# Minibinder variants against a Desulfofundulus IrrE-like protein

The target is the IrrE N-terminal-like domain-containing protein from Desulfofundulus.

Target sequence: MLPTSVRRGYARAKARMLLKELAIPGPPVPIEEILEQYKVLREYAFDLEAPTTVKFRGKYIIFLPPSGNEFRDRWSFAHEFAHIYLKHFEIYPVNRIVMGQAIDLLGEKELYILDRECDIFVSELLMPKEWVYSAVDSPVLNMREVGELKDLFQVSWEAMLNRLGELKIAVNMQVGTLRKQQKK

Starting binder sequence: MTIEEQIFETKQYLKELLVLKDHTQAVKASNGPNSKSAPEINQIEADVIEDIGKAKIRLAELQGKL

Predicted starting complex, target first:
């Protein structure tokens, strides 16, 4: 039976299971080594418009158009791996999943559900709740502290800010605040 | 499954193989012959070319039954 809604708890549980199975002790999460461990080939591909994961003869290949941003590329590879690890190629009998594009048996609704599961999985995998709480020293973070966190976890500004919001960690977005708070 | 359905499925598989061949060729052009992944990419391309040939033969056999 095909999923009719995003399986949020499942995606989070699988991310935590992966970290435990591979005994990954803290940030940054080593996406390249994870792919190698699971025998998933990853390649940059300049001619593609969108990240693409292919199943061929029981093997998986991820093709990624480079973004020019290492941390965004790490997220993208983890997102494509999530399609494999969350068994999306077993739920839908497809040999190719292209980000943002409905193809054959994957309509717009089905693709949305799968991509949301992947994003939830990656957010939990790269920025586990407990690791974020352990790294936060203040009840309200300024943007310099957010920058330090994003570099620790090796994620984009947007990804880090979204995660902090999900975890209800307050952020002061004002630039002038940095000068006044440097004494603290 | 009907002959027409088998022809449709074979054509769809051939289409997917040609897309994958294009992706492997783009990777080879981008990475060059000495990349760490070149042996595996070359093997994938060889396997894809083999399956293209098999799919074309299968398609001709099916079309001959119409």
């Amino acid at each position: 039976m095909l999923p009719t809604s995003v399986r949020r708890g499942y995606a989070r549980a699988k991310a935590r299971m992966l970290l435990k199975e591979l005994a990954i002790p803290g940030p940054p999460v080593p996406i390249e080594e994870i792919l190698e461990q699971y025998k998933v080939l990853r390649e940059y591909a300049f001619d593609l418009e969108a990240p693409t994961t292919v199943k061929f003869r029981g093997k998986y290949i991820i093709f990624l158009p480079p973004s020019g941003n290492e941390f965004r590329d790490r997220w993208s590879f983890a997102h494509e791996f999530a399609h494999i690890y969350l068994k999306h190629f077993e739920i839908y009998p497809v040999n190719r999943i292209v980000m943002g594009q409905a193809i054959d048996l994957l309509g717009e609704k089905e693709l949305y559900i799968l991509d949301r599961e992947c994003d939830i999985f990656v957010s939990e995998l790269l920025m586990p709740k407990e690791w974020v709480y352990s790294a936060v020293d203040s009840p309200v973070l300024n943007m310099r502290e957010v920058g330090e966190l994003k570099d620790l976890f090796q994620v984009s500004w947007e990804a880090m800010l979204n995660r902090l919001g999900e975890l209800k960690i307050a952020v002061n977005m004002q630039v002038g605040t940095l000068r006044k708070q440097q004494k603290k | 499954m009907t002959i027409e359905e088998q022809i449709f499925e074979t054509k769809q598989y051939l289409k997917e193989l040609l897309v994958l061949k294009d992706h492997t060729q783009a990777v080879k052009a981008s990475n060059g012959p000495n990349s760490k992944s070149a042996p595996e990419i070359n093997q994938i391309e060889a396997d894809v070319i083999e399956d293209i040939g098999k799919a074309k033969i299968r398609l001709a056999e099916l079309q001959g039954k119409l």

All structures and binding effects described here are computed predictions, and none has been measured in an experiment.

Step 1. Predicted affinity following E16D and L20N, both in the binder's first helix, turns out far lower. In the parent, L20 rests on target V54, F56 and F63, while E16 forms a salt bridge with target R96. The variant cannot be placed reliably on the target, so its contacts are unknown. A polar amide facing a hydrophobic patch is a plausible cause, though this step does not separate the two substitutions. Neither is kept.

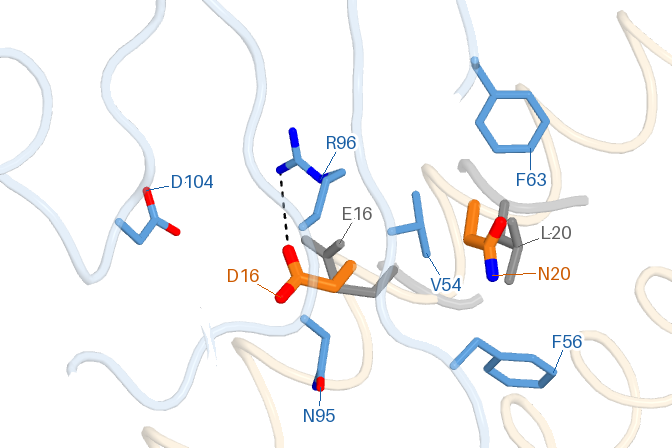
L20N and E16D near target V54, F56, F63, N95, R96 and D104, with old side chains in gray, new ones in orange and target residues in blue. The close-ups each come from a single predicted structure, whose polar contacts are dashed; the text goes by what most predictions agree on, which may be fewer bonds.

Step 2. With H23Y in helix 1, predicted binding stays put. The histidine lies against target L48 and F63, and the tyrosine keeps those neighbours while also reaching target T52, V54 and R96. The larger ring touches more of the target without an evident net benefit, and the parent retains H23.

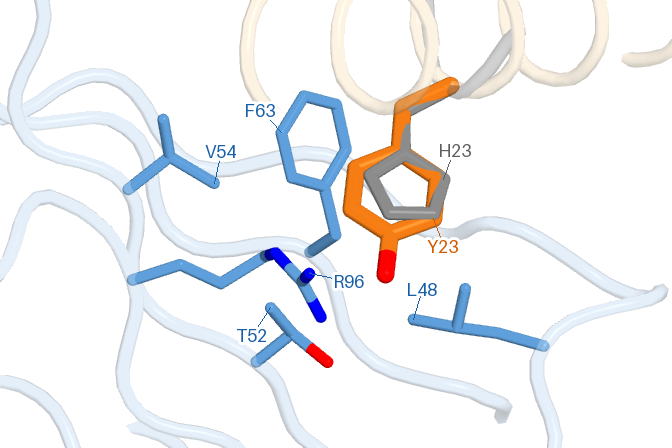
H23Y with target L48, T52, V54, F63 and R96.

Step 3. L20M in helix 1 is likely a major setback. Methionine still meets target V54 and F56 but loses leucine's contact with target F63. This suggests that hydrophobicity alone is not enough, and that the patch suits a branched leucine better than a longer, more flexible chain. L20 stays.

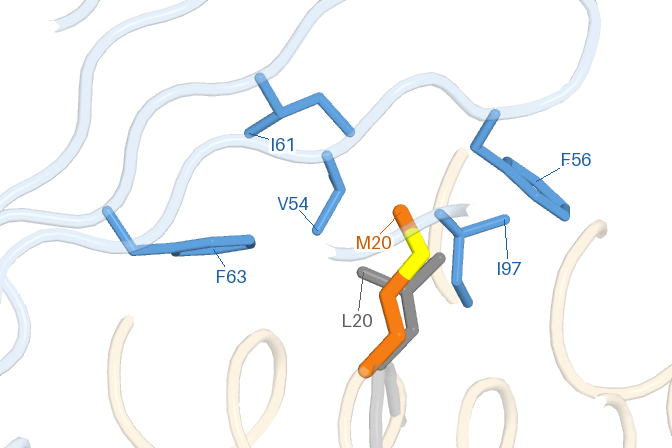
L20M with target V54, F56, I61, F63 and I97.

Step 4. Once S30Y is introduced in helix 1, the modelled interaction strengthens. Serine contacts only target F46, whereas tyrosine spreads across target Y44, A45, F46 and P66. Binder A26 also gains a hydrogen bond from its backbone to that of target F46. The ring probably covers surface that serine leaves exposed and helps seat this end of the helix. S30Y joins the parent.

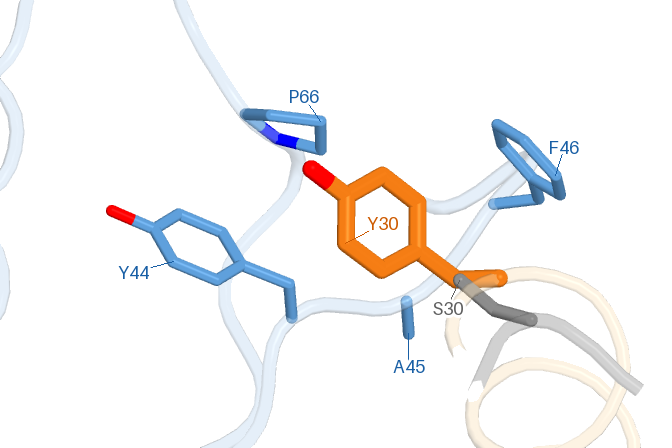
S30Y with target Y44, A45, F46 and P66.

Step 5. Under the V48A variant, in helix 2, interaction with the target is expected to be about the same. Valine sits against target F56, which alanine only grazes. Binder H23 gains contact with target T52, while binder L20 loses target V54 and binder D47 loses a backbone hydrogen bond with target R57. These shifts appear to be minor or to offset one another, and V48 is retained.

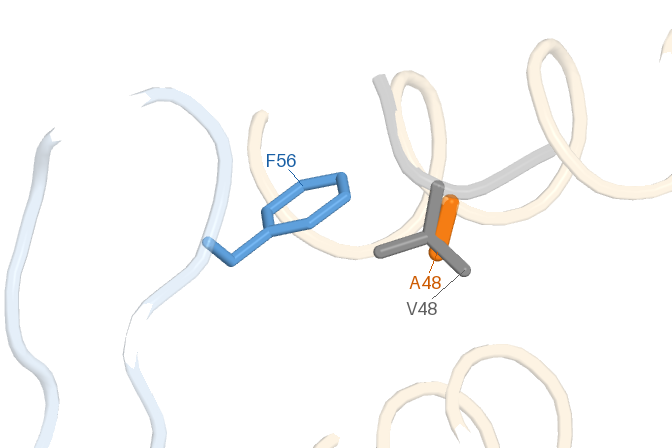
V48A beside target F56.

Step 6. Computed affinity following S37N, in the loop between the binder's helices, turns out essentially unchanged. Asparagine preserves serine's hydrogen bond to target E43 and adds packing against target L41 and E43. Binder N31 also gains a hydrogen bond to the backbone of target Y44. The additions bring no clear advantage, so the substitution is not adopted at this step.

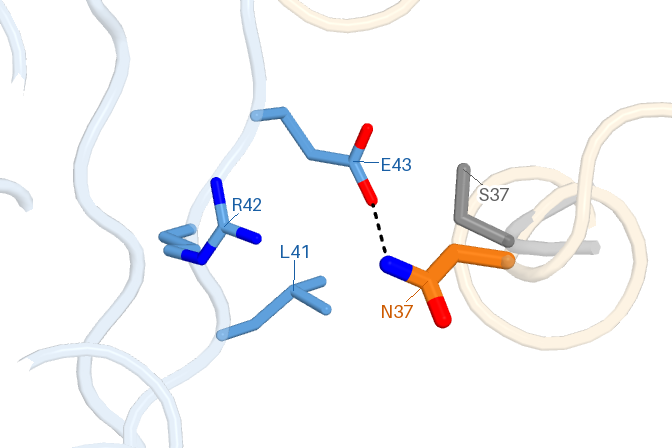
S37N with target L41, R42 and E43.

Step 7. What happens to predicted binding with the loop substitution S35F is that it goes up. Serine has no stable contact with the target, and phenylalanine only brushes target E43. Elsewhere, binder K36 gains a salt bridge with target E36, and binder I44 meets target F56. The benefit may therefore be indirect, perhaps through the way the loop settles. S35F is carried forward.

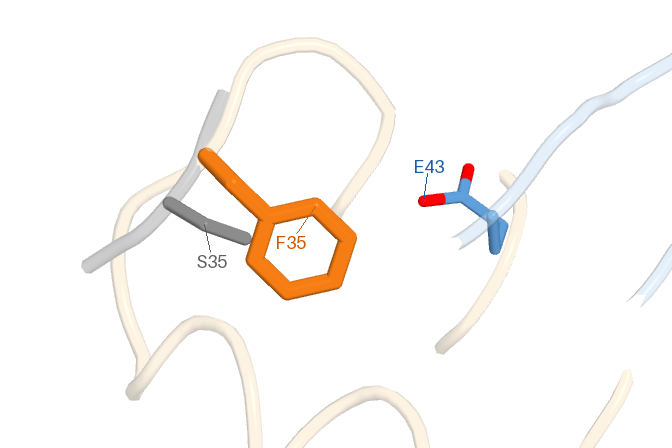
S35F beside target E43.

Step 8. Combining E16D in helix 1 with S37N in the loop is likely an improvement. The shorter aspartate keeps the salt bridge with target R96 and adds packing and a hydrogen bond with target N95. Binder N37 again keeps the hydrogen bond to target E43 and lies against target L41 and E43. Binder H23 picks up target T52, while binder A26 loses its packing against target A45. The neutral result of step 6 hints at a role for E16D, but that parent lacked F35, so the credit remains with the pair. Both enter the parent.

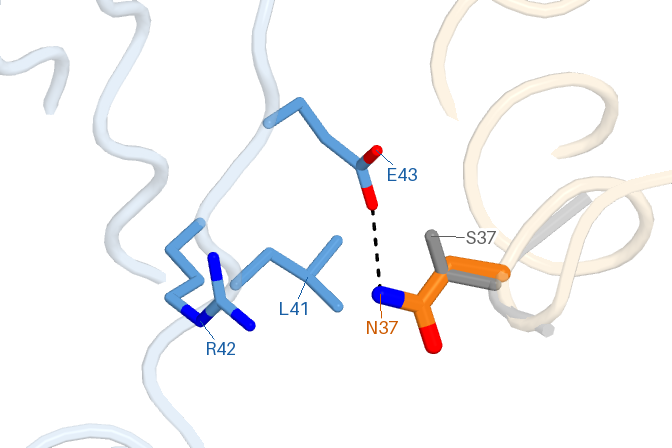
S37N shown with target L41, R42 and E43.

Step 9. Once E50A is introduced in helix 2, the predicted interaction persists largely unaltered. Alanine gives up the glutamate's salt bridge with target R57 and makes no lasting contact of its own. Binder D47 and D51 also pair with that arginine, which may make this charge redundant. The parent keeps E50.

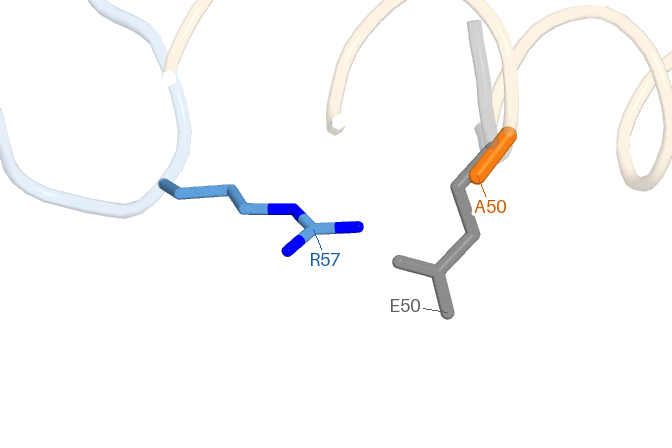
E50A beside target R57.

Step 10. Under the K65M variant, modelled binding is essentially unaffected. The position lies at the far end of helix 2, where neither lysine nor methionine holds a contact with the target, so removing the charge presumably changes little at the interface. K65 remains.

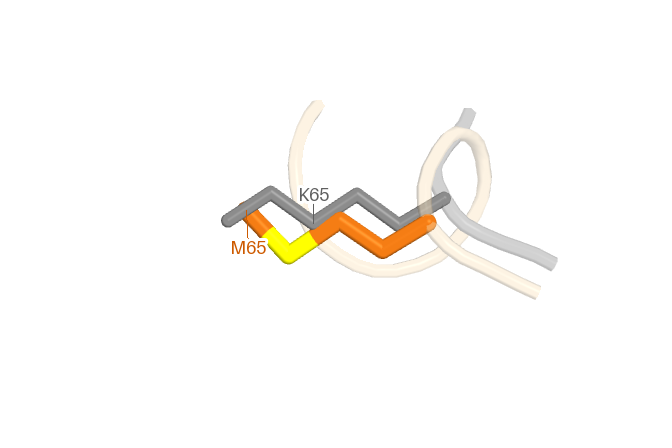
K65M, with no target residue near enough to draw.

Step 11. Predicted affinity following E40I in helix 2 turns out about the same. Glutamate packs against target L41, while isoleucine makes only glancing contact with it. A hydrophobic side chain might seem a natural partner for leucine, but this one apparently does not lie close enough to profit. The substitution is dropped.

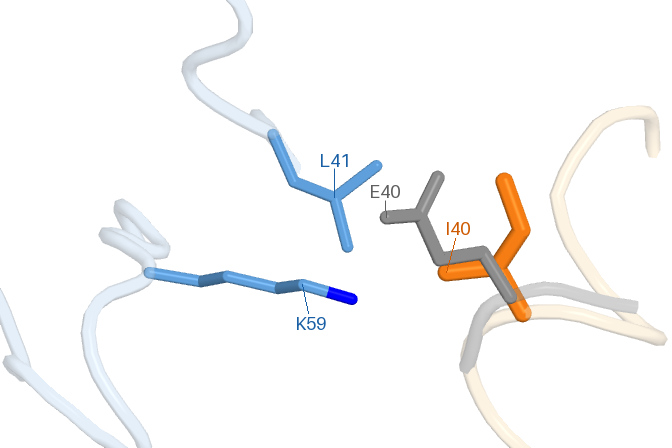
E40I with target L41 and K59.

Step 12. With I41R in helix 2, computed binding goes down sharply. Like isoleucine, arginine lies against target E43, and it adds a salt bridge to it. However, binder N37 loses its hydrogen bond to target E43 and its packing with target L41, and binder K36 loses its salt bridge with target E36. The long arginine seems to unsettle the neighbouring loop, costing more than the new charge pair returns. I41 stays.

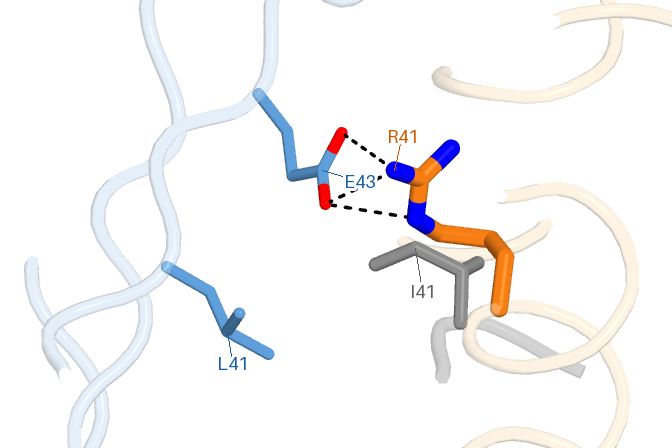
I41R with target L41 and E43.

Step 13. K15E in helix 1 is likely a wash. Lysine only skims target R96 and D104, whereas glutamate forms a salt bridge with that arginine, and binder F8 comes to rest on target D104. Binder D16 already pairs with target R96, so another acid may have little to add. The parent is unchanged.

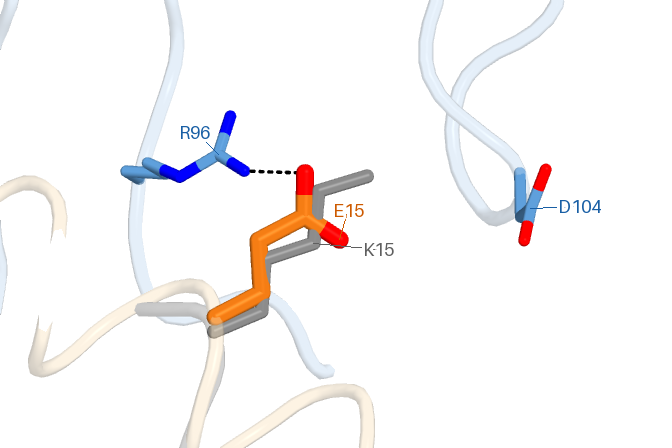
K15E with target R96 and D104.

Step 14. Once D16Q in helix 1 and E61K in helix 2 are introduced, the modelled interaction weakens. Glutamine touches target R96 but lacks aspartate's salt bridge to it, and the hydrogen bond and packing with target N95 also disappear. Binder position 61 has no consistent target contact in either form. D16Q is thus the more plausible cause, although an effect of the charge reversal cannot be excluded. Both are discarded.

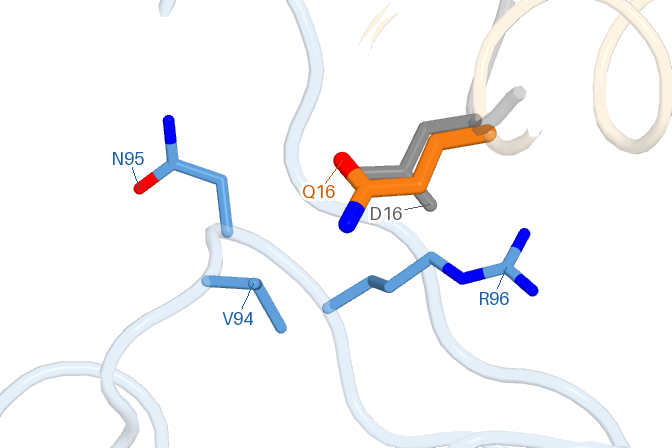
D16Q with target V94, N95 and R96.

Step 15. Under the K56E variant, interaction with the target is predicted to be much as before. Neither residue at this helix 2 position steadily engages the target, which probably explains why reversing the charge matters so little. K56 is retained.

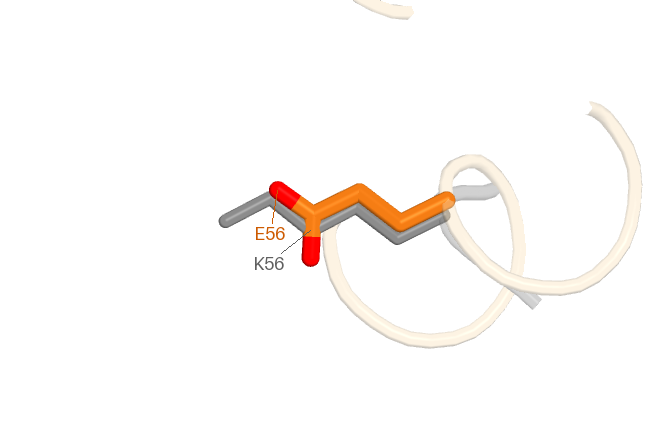
K56E, with no target residue within drawing range.

Step 16. Expected affinity following E50I in helix 2 turns out roughly unchanged. The salt bridge with target R57 gives way to a faint contact with the same residue. As with alanine in step 9, the charge here appears dispensable, and a larger hydrophobic group offers no gain. E50 stays in the parent.

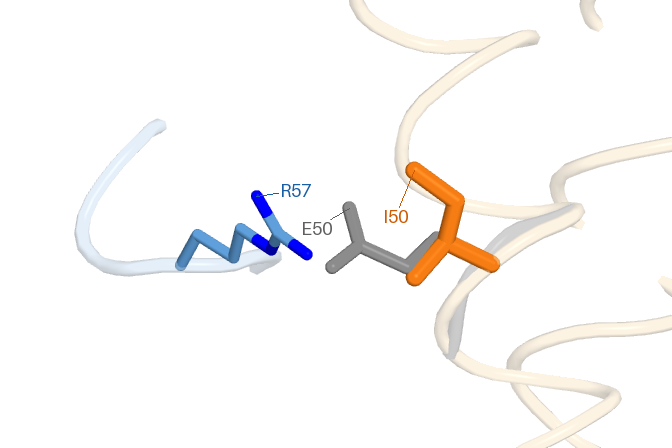
E50I beside target R57.

Step 17. What happens to predicted binding with I41H in helix 2 is that it goes down. Histidine hardly reaches target E43, against which isoleucine packs, and a new hydrogen bond from binder N31 to the backbone of target Y44 does not compensate. Together with step 12, this suggests that a compact aliphatic side chain fits here better than a polar one. I41 is kept.

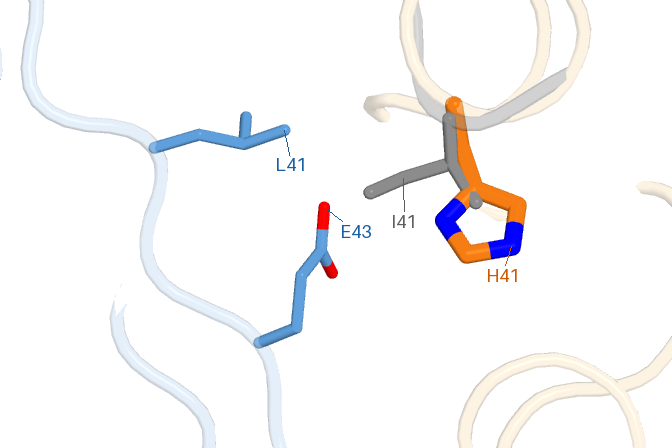
I41H with target L41 and E43.

Step 18. V27A in helix 1 is likely neutral. Alanine retains valine's contact with target F63 but loses the one with target E43. Binder N31 gains hydrogen bonds to target E43 and the backbone of target Y44, and binder N37 gains one to the backbone of target R42. These polar contacts may balance the lost packing. The parent keeps V27.

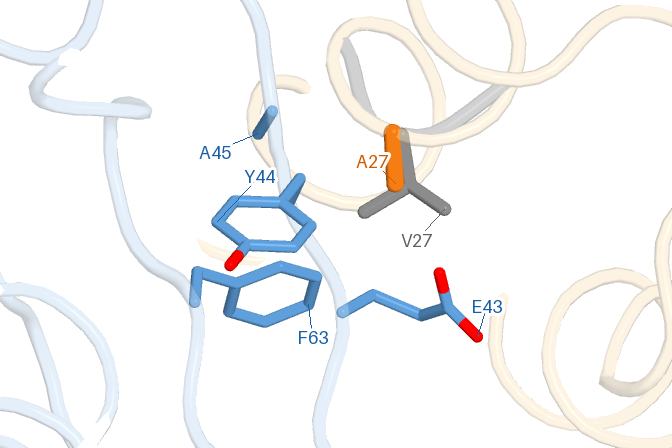
V27A with target E43, Y44, A45 and F63.

The best design overall is the parent formed in step 8, which carries E16D, S30Y, S35F and S37N. It is predicted to bind far better than the starting design, and its interface is modelled with confidence.

Final binder sequence: MTIEEQIFETKQYLKDLLVLKDHTQAVKAYNGPNFKNAPEINQIEADVIEDIGKAKIRLAELQGKL

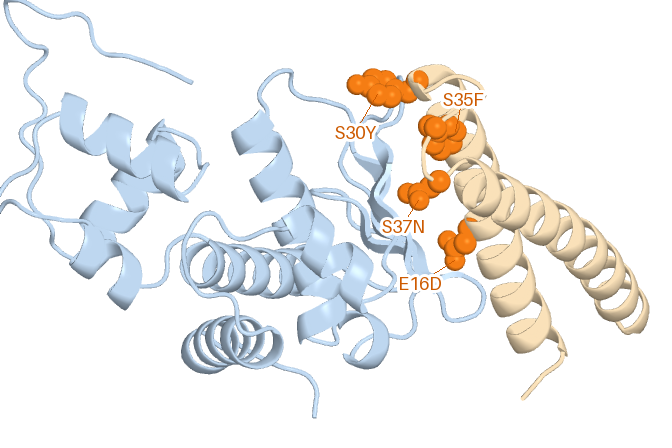
The whole final complex, with the target in pale blue, the binder in pale orange and side chains that differ from the start as orange spheres.

The predictions favour a binder that covers the target's hydrophobic patch of V54, F56, I61 and F63, here using binder L17, L20, H23, V27, I44 and V48. Leucine is strongly preferred to methionine at binder position 20, whereas position 23 accepts tyrosine and positions 27 and 48 each tolerate alanine. Beside this patch, they favour tyrosine at binder position 30 to cover target Y44, A45, F46 and P66. Near target E43, they favour isoleucine at binder position 41 and phenylalanine at 35.

Among polar contacts, the models favour aspartate at binder position 16, facing target N95 and R96, in combination with asparagine at binder position 37, facing target L41 and E43. Binder D47, E50 and D51 pair with target R57, though E50 is replaceable. The substitutions tried at binder positions 15, 40, 56 and 65 make little predicted difference. The changes to avoid are replacing binder L20, putting arginine or histidine at binder position 41 and, less certainly, removing the negative charge at binder position 16.